# Reading a nanobody interface, swap by swap

The target is a DUF6795 domain-containing protein from Microbulbifer, possibly just one domain of it.

Target sequence: MSLFTKDEVFLFSPVNGYLTYENSPTQNTSVKRVVECDGKTYEDITVTDSYGHFSFEPLTKLERNLLPKEFVSHQKIIVNHKGKDYLIWETVKRSEELNSELEGQKLDFECEITDEYKFIHMTFNSVGTNCKLKTQDS

Starting nanobody: QLQLVESGGGLVQAGGSMRLSCAASGSSGTYVSGWHRQAPGKQRELVAAISRLRTYYDDSVKGRFTISRDNTKNTVYLQMNSLKVEDTAVYYCARLAETDDYLRRYWGQGTQVTVSS

Predicted structure:
Amino acid sequence: MSLFTKDEVFLFSPVNGYLTYENSPTQNTSVKRVVECDGKTYEDITVTDSYGHFSFEPLTKLERNLLPKEFVSHQKIIVNHKGKDYLIWETVKRSEELNSELEGQKLDFECEITDEYKFIHMTFNSVGTNCKLKTQDS
Amino acid sequence: QLQLVESGGGLVQAGGSMRLSCAASGSSGTYVSGWHRQAPGKQRELVAAISRLRTYYDDSVKGRFTISRDNTKNTVYLQMNSLKVEDTAVYYCARLAETDDYLRRYWGQGTQVTVSS
Repeated sequence: MSLFTKDEVFLFSPVNGYLTYENSPTQNTSVKRVVECDGKTYEDITVTDSYGHFSFEPLTKLERNLLPKEFVSHQKIIVNHKGKDYLIWETVKRSEELNSELEGQKLDFECEITDEYKFIHMTFNSVGTNCKLKTQDS
Repeated sequence: QLQLVESGGGLVQAGGSMRLSCAASGSSGTYVSGWHRQAPGKQRELVAAISRLRTYYDDSVKGRFTISRDNTKNTVYLQMNSLKVEDTAVYYCARLAETDDYLRRYWGQGTQVTVSS
């Protein structure tokens, strides 16, 4: 019997963000998404618009597994502002499902890149970020 | 090298329909194609995306917009039905494609969609 495995998994859920430096919007600023999964690294860059906004499409991969295995996608978002790199997001995605990073909530960020970097503990992962996350409880 | 050409924008009455097209020229392995929009004074947002086996829609357009792809024409479409004034924006197509050792995003120039009441 042939196994038909038709899985496309979310390595990084879609992101919408707003980026400031010292409370001013950061226009035309480089934002790099970095993902490592199964020994392969994926990188892509977007830039903020004239109002400091950026977005990323979901990053996915085709998964062809015949056996159960743990899904792990390491995520970072790095901003280059005037030649200096700032880490604004870091976590491990442990579920293949959309938006599992924030337990089902959209990744909708407001980031002052000079703000204090903190770790937020979720059920299955910790999120390192200096962004305000637009959650139901904020 | 990938070039994206958008077409199909314009003026439409609320409740109407419009289809945007994004034709690509050049070759590369494509991971994800997407449509983004930005209204004046608002955040640029991802509206819809299509990968090999999956689609994504922002909640504001679910059930009204459909993203699709014709690989023989290397073209991605956004079918927009039941348009609302709130859908007024510049729509940008984007394509995330593999180059060398990393993924590169290519953008169209944007097409204005205006929904009048």

The site consists mostly of target strands, carrying acidic E8, D44 and E57 alongside hydrophobic F10, Y42, L59 and L62. Target loops add P14 and L98. Numbering runs sequentially along each chain, with no antibody scheme.

Every structure and every gain or loss in binding here comes from computation, not experiment. All swaps are in the binder and are made on the current lead, initially the starting nanobody.

## 1. Positions 28 and 52

S to I at position 28 plus R to S at position 52 greatly weakens predicted binding. In CDR1, S28 has no steady contact, while R52 in CDR2 rests against target L62 and hydrogen-bonds through its backbone to target E8. The design cannot be placed reliably, and neither swap can be singled out.

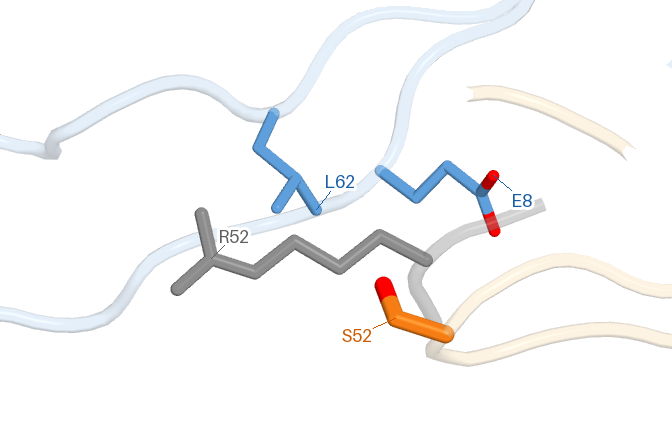
R to S at position 52, old side chain gray and new orange, with target E8 and L62 in blue. Throughout, dashed lines are the polar contacts of just the one model drawn; the description keeps to bonds found in a majority of the models.

## 2. Position 54

R to D at position 54 is a large predicted regression from the current lead. R54 hydrogen-bonds to target E8 and lies against target E8 and F10. Aspartate yields no convincing pose, plausibly because it brings a short, negative side chain near a glutamate.

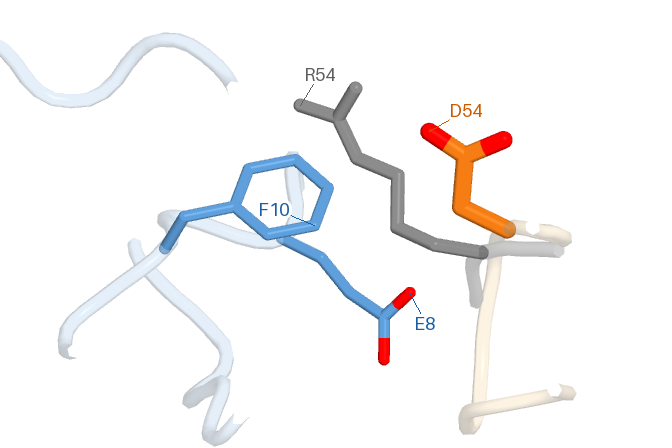
R to D at position 54, with target E8 and F10.

## 3. Positions 52 and 105

With R to S at position 52 and R to Y at position 105, the modelled complex seems far more loosely bound. R105 in CDR3 forms salt bridges with target D44 and E57, which neutral tyrosine cannot replace. That may matter, but two swaps and an uncertain pose leave the cause open.

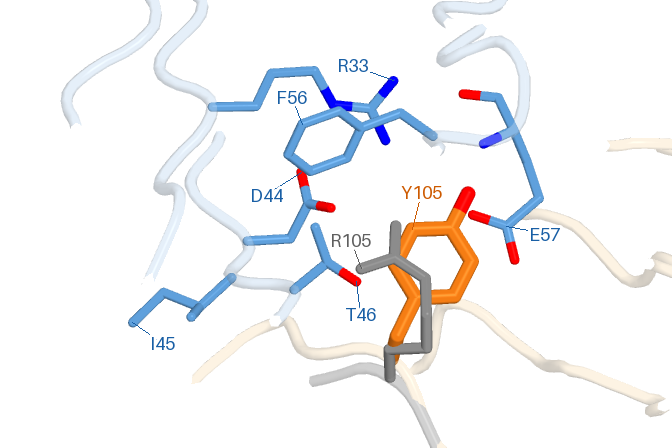
R to Y at position 105, overlaid on the earlier pose near target R33, D44 and E57.

## 4. Position 31

Y to Q at position 31 is predicted to make a tighter binder. Tyrosine leans on target Y42, whereas glutamine hydrogen-bonds to the backbone of target T60, so a flexible polar group may suit this spot better. Binder L103 also gains contact with target D44. This becomes the current lead.

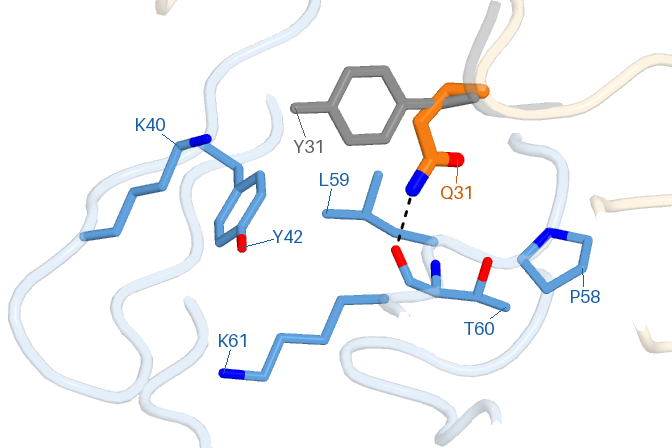
Y to Q at position 31, with target Y42 and T60.

## 5. Position 105

R to V at position 105 sharply weakens computed binding. Arginine's salt bridges to target D44 and E57 disappear, along with its hydrogen bond to the target I45 backbone. The binder adopts a different pose, with valine against target M122, suggesting that arginine helps fix the orientation.

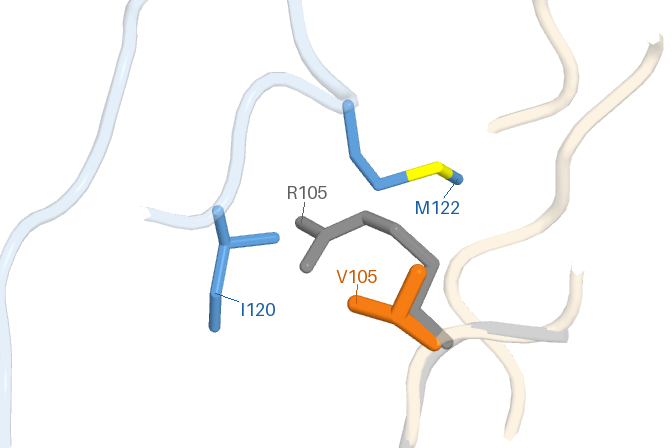
R to V at position 105 near target I120 and M122, with the old binder overlaid on the new pose.

## 6. Positions 54 and 94

R to W at position 54 with A to S at position 94 is a major predicted step backward. No dependable pose emerges. Bulky tryptophan may fit poorly where arginine meets target E8 and F10, though the swap at A94, which only grazes target E57, could contribute.

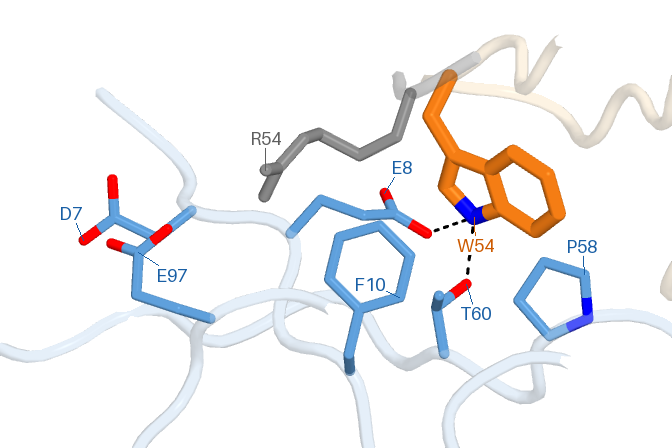
R to W at position 54, with target D7, E8 and F10.

## 7. Positions 51 and 100

With S to V at position 51 and D to G at position 100, the modelled complex seems more tightly bound. Position 51 trades a hydrogen bond to target E8 for packing against target E8 and T60. Position 100 has no steady contact either way. Binder L53 loses contact with target D7, as does binder L103 with target D44.

Better packing is a plausible explanation, but glycine could also help by changing CDR3 flexibility or removing a negative charge. Both swaps carry forward.

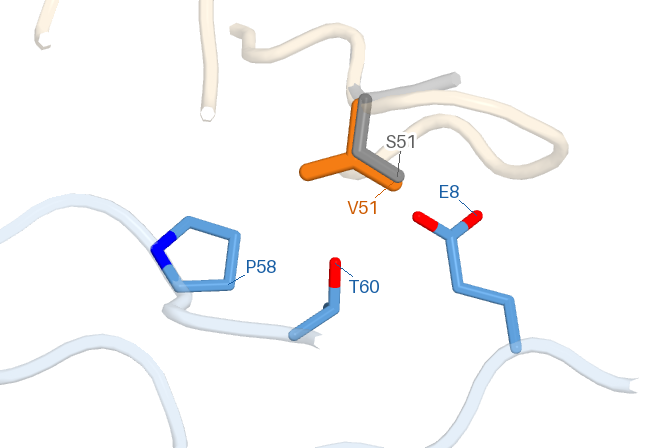
S to V at position 51, with target E8, P58 and T60.

## 8. Positions 54 and 56

R to K at position 54 and Y to W at position 56 are expected to make a tighter binder than the current lead. Lysine keeps arginine's contacts with target E8 and F10. Tyrosine touches target P14 in the current lead, while tryptophan also reaches target L98. The larger ring may cover this hydrophobic patch better, although its effect is not isolated. Both swaps are kept.

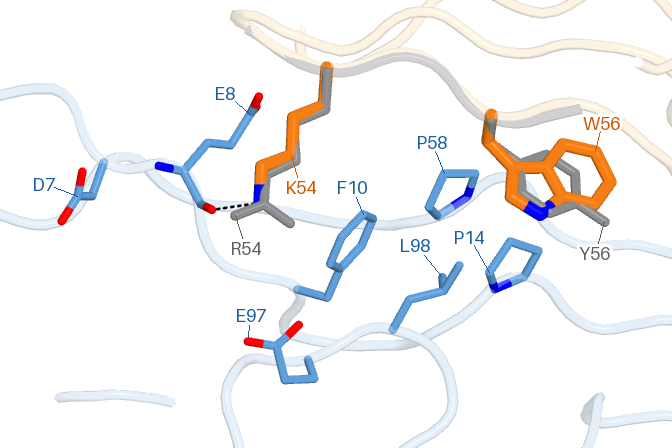
R to K at position 54 and Y to W at position 56, with target E8, F10, P14 and L98.

## 9. Positions 94 and 105

A to G at position 94 plus R to H at position 105 greatly weakens predicted binding. The pose shifts: position 105 gives up its salt bridges and meets target D49 and Y51, while G94 just brushes target Y51. Binder framework residues G41, Q43 and R44 lose their hydrogen bonds to the target. Histidine, shorter and mostly neutral, is probably a poor substitute for arginine.

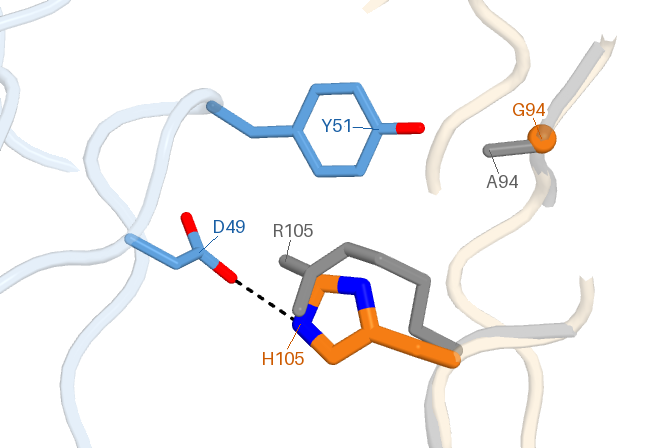
A to G at position 94 and R to H at position 105 near target D49 and Y51, with the old binder overlaid on the new pose.

## 10. Positions 54 and 105

K to M at position 54 with R to V at position 105 is a steep predicted regression. The pair removes positive charges near target E8, D44 and E57, and the pose is unresolved. Valine at 105 is damaging alone in design 5, so methionine's share is unknown.

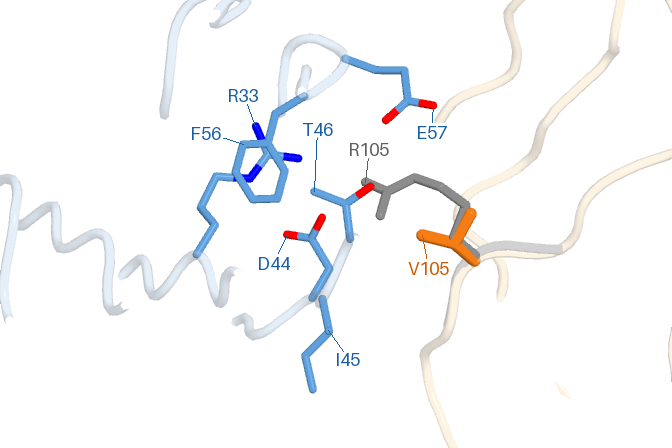
R to V at position 105, overlaid on the earlier pose near target D44, I45 and E57.

## 11. Positions 101 and 103

With D to N at position 101 and L to G at position 103, the computed complex seems much looser. D101 hardly reaches target T41, but L103 sits against target Y42 and L59 and pairs backbone to backbone with target E43. Glycine could lose that packing and loosen the pairing, though there is no reliable pose to check.

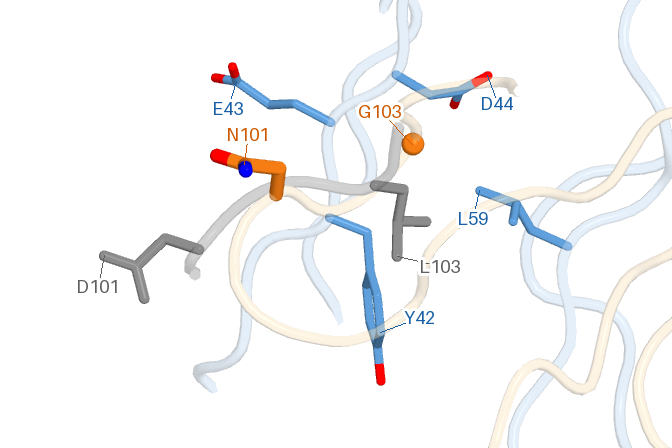
D to N at position 101 and L to G at position 103, overlaid on the earlier pose near target Y42, E43 and L59.

## 12. Positions 52 and 54

R to S at position 52 and K to R at position 54 are predicted to make the binder neither appreciably tighter nor looser. Serine preserves the backbone hydrogen bond to target E8 and the contact with target L62. R54 adds a salt bridge to target D7, yet the pair brings no net benefit. The current lead stays.

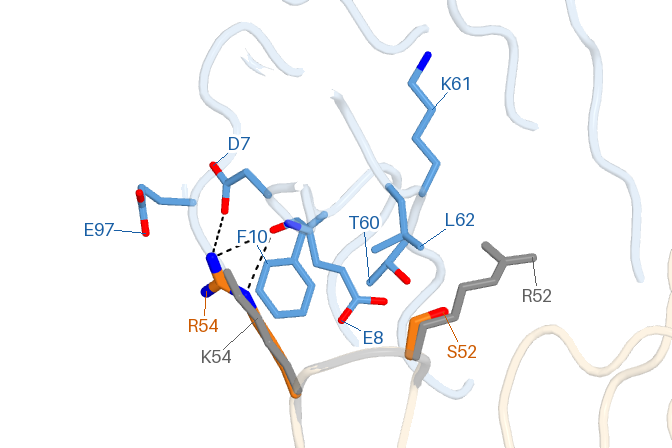
R to S at position 52 and K to R at position 54, with target D7, E8, F10 and L62.

## 13. Positions 52 and 53

R to K at position 52 plus L to N at position 53 leaves predicted binding about unchanged. Asparagine loses leucine's packing against target E8 and L62, lysine adds packing against target E8, and binder Q43 loses its hydrogen bond to target H53. Both backbone bonds to target E8 survive, which may explain the tolerance. Neither swap is kept.

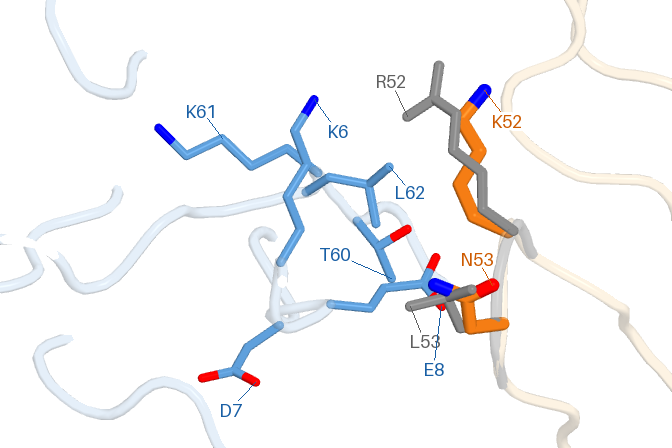
R to K at position 52 and L to N at position 53, with target E8 and L62.

## 14. Positions 53 and 105

L to D at position 53 with R to Y at position 105 is a large computed setback. No trustworthy pose results. Adding an acid beside target E8 and removing the partner of target D44 and E57 could both hurt.

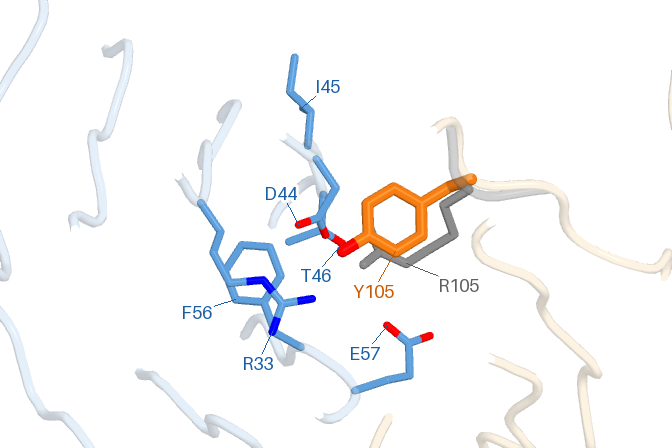
R to Y at position 105, overlaid on the earlier pose near target D44 and E57.

## 15. Positions 52 and 103

With R to S at position 52 and L to I at position 103, the modelled complex seems far more loosely bound. Serine keeps arginine's contacts. Isoleucine retains target Y42 and E43 but trades target L59 for D44, which binder L96 stops touching. New contacts, including binder Q38 with target D49, do not compensate.

Since serine is tolerated in design 12, isoleucine's branching near the backbone is the likelier cause, though the contacts hardly explain so large a drop.

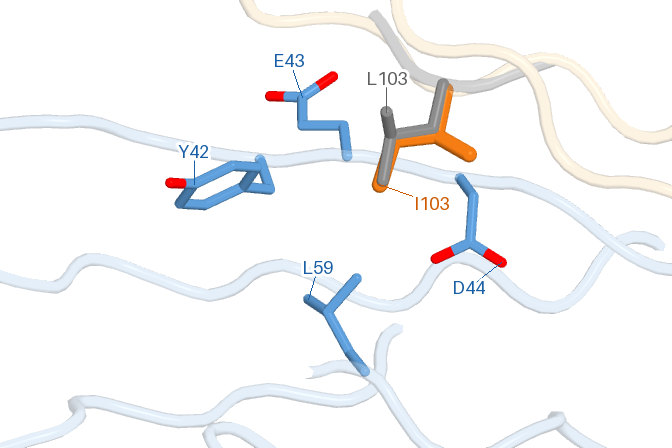
L to I at position 103, with target Y42, E43, D44 and L59.

## 16. Positions 51 and 98

V to T at position 51 and E to W at position 98 are expected to make a much looser binder. Threonine adds polarity where valine meets target E8 and T60, and tryptophan cannot reproduce binder E98's salt bridge to target K40. The pose is uncertain, and either swap could be responsible.

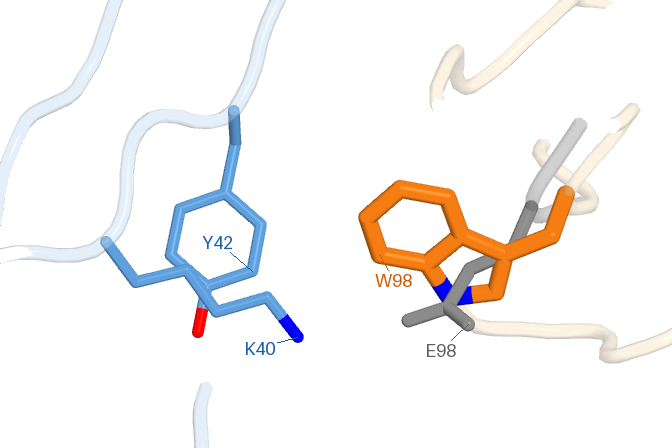
E to W at position 98, overlaid on the earlier pose near target K40 and Y42.

## 17. Position 52

R to D at position 52 leaves computed binding essentially unchanged. Despite sitting near the like charge of target E8, aspartate keeps the backbone bond to it and still touches target L62. This position seems to work mainly through its backbone. The current lead stays.

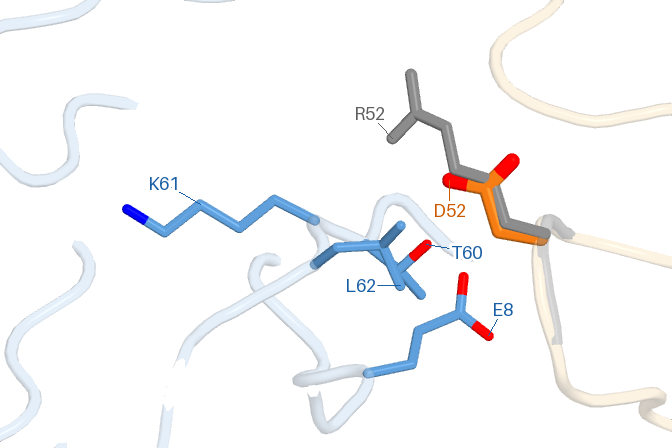
R to D at position 52, with target E8 and L62.

## 18. Positions 32 and 54

V to I at position 32 with K to R at position 54 is a predicted regression. Position 54 keeps its contacts, while position 32 moves from target E57 to L59. Despite some gains elsewhere, binder L103 loses target L59 and binder G41 loses its bond to target Y51. The larger isoleucine may be crowding binder L103, though it is not tested alone.

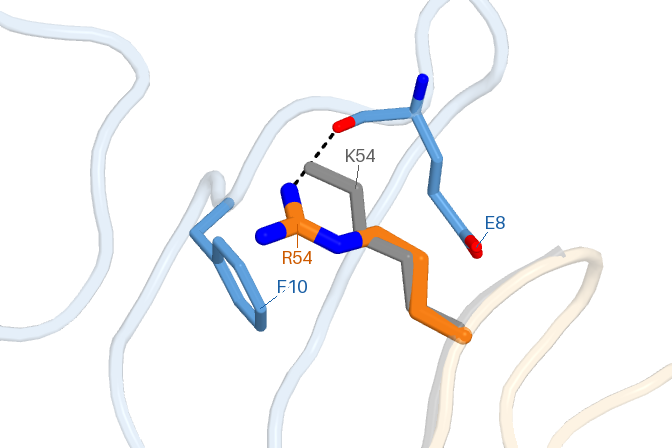
K to R at position 54, with target E8 and F10.

## What this target wants

The best design is number 8, predicted to bind far better than the start. It carries Q31, V51, K54, W56 and G100.

Final sequence: QLQLVESGGGLVQAGGSMRLSCAASGSSGTQVSGWHRQAPGKQRELVAAIVRLKTWYDDSVKGRFTISRDNTKNTVYLQMNSLKVEDTAVYYCARLAETGDYLRRYWGQGTQVTVSS

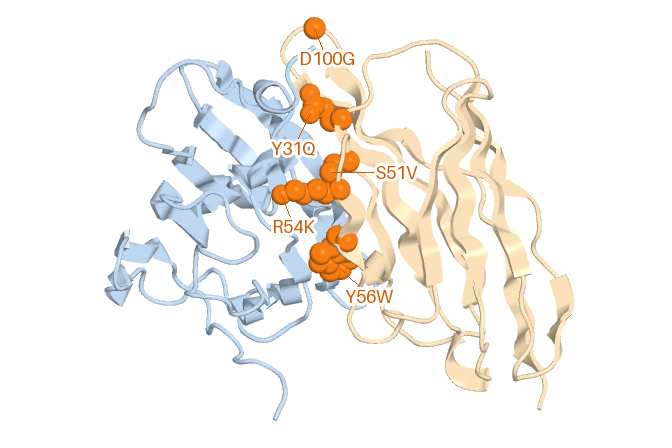
The final complex, target pale blue and binder pale orange, with side chains that differ from the start as orange spheres.

In CDR3, the predictions favor arginine at 105, bridging target D44 and E57, and leucine at 103, against target Y42 and L59. Every design replacing either fares far worse, although only 105 is changed alone.

In CDR2, they favor backbone hydrogen bonds from positions 52 to 54 to target E8. Position 52 accepts varied side chains, while 54 does best with lysine or arginine. Valine at 51 and tryptophan at 56 supply packing, each supported as part of a paired swap. In CDR1, glutamine is preferred to tyrosine at 31.

The predictions argue against an acid at 54, losing the charge at 105, or assuming that a conservative hydrophobic swap near target L59 is harmless.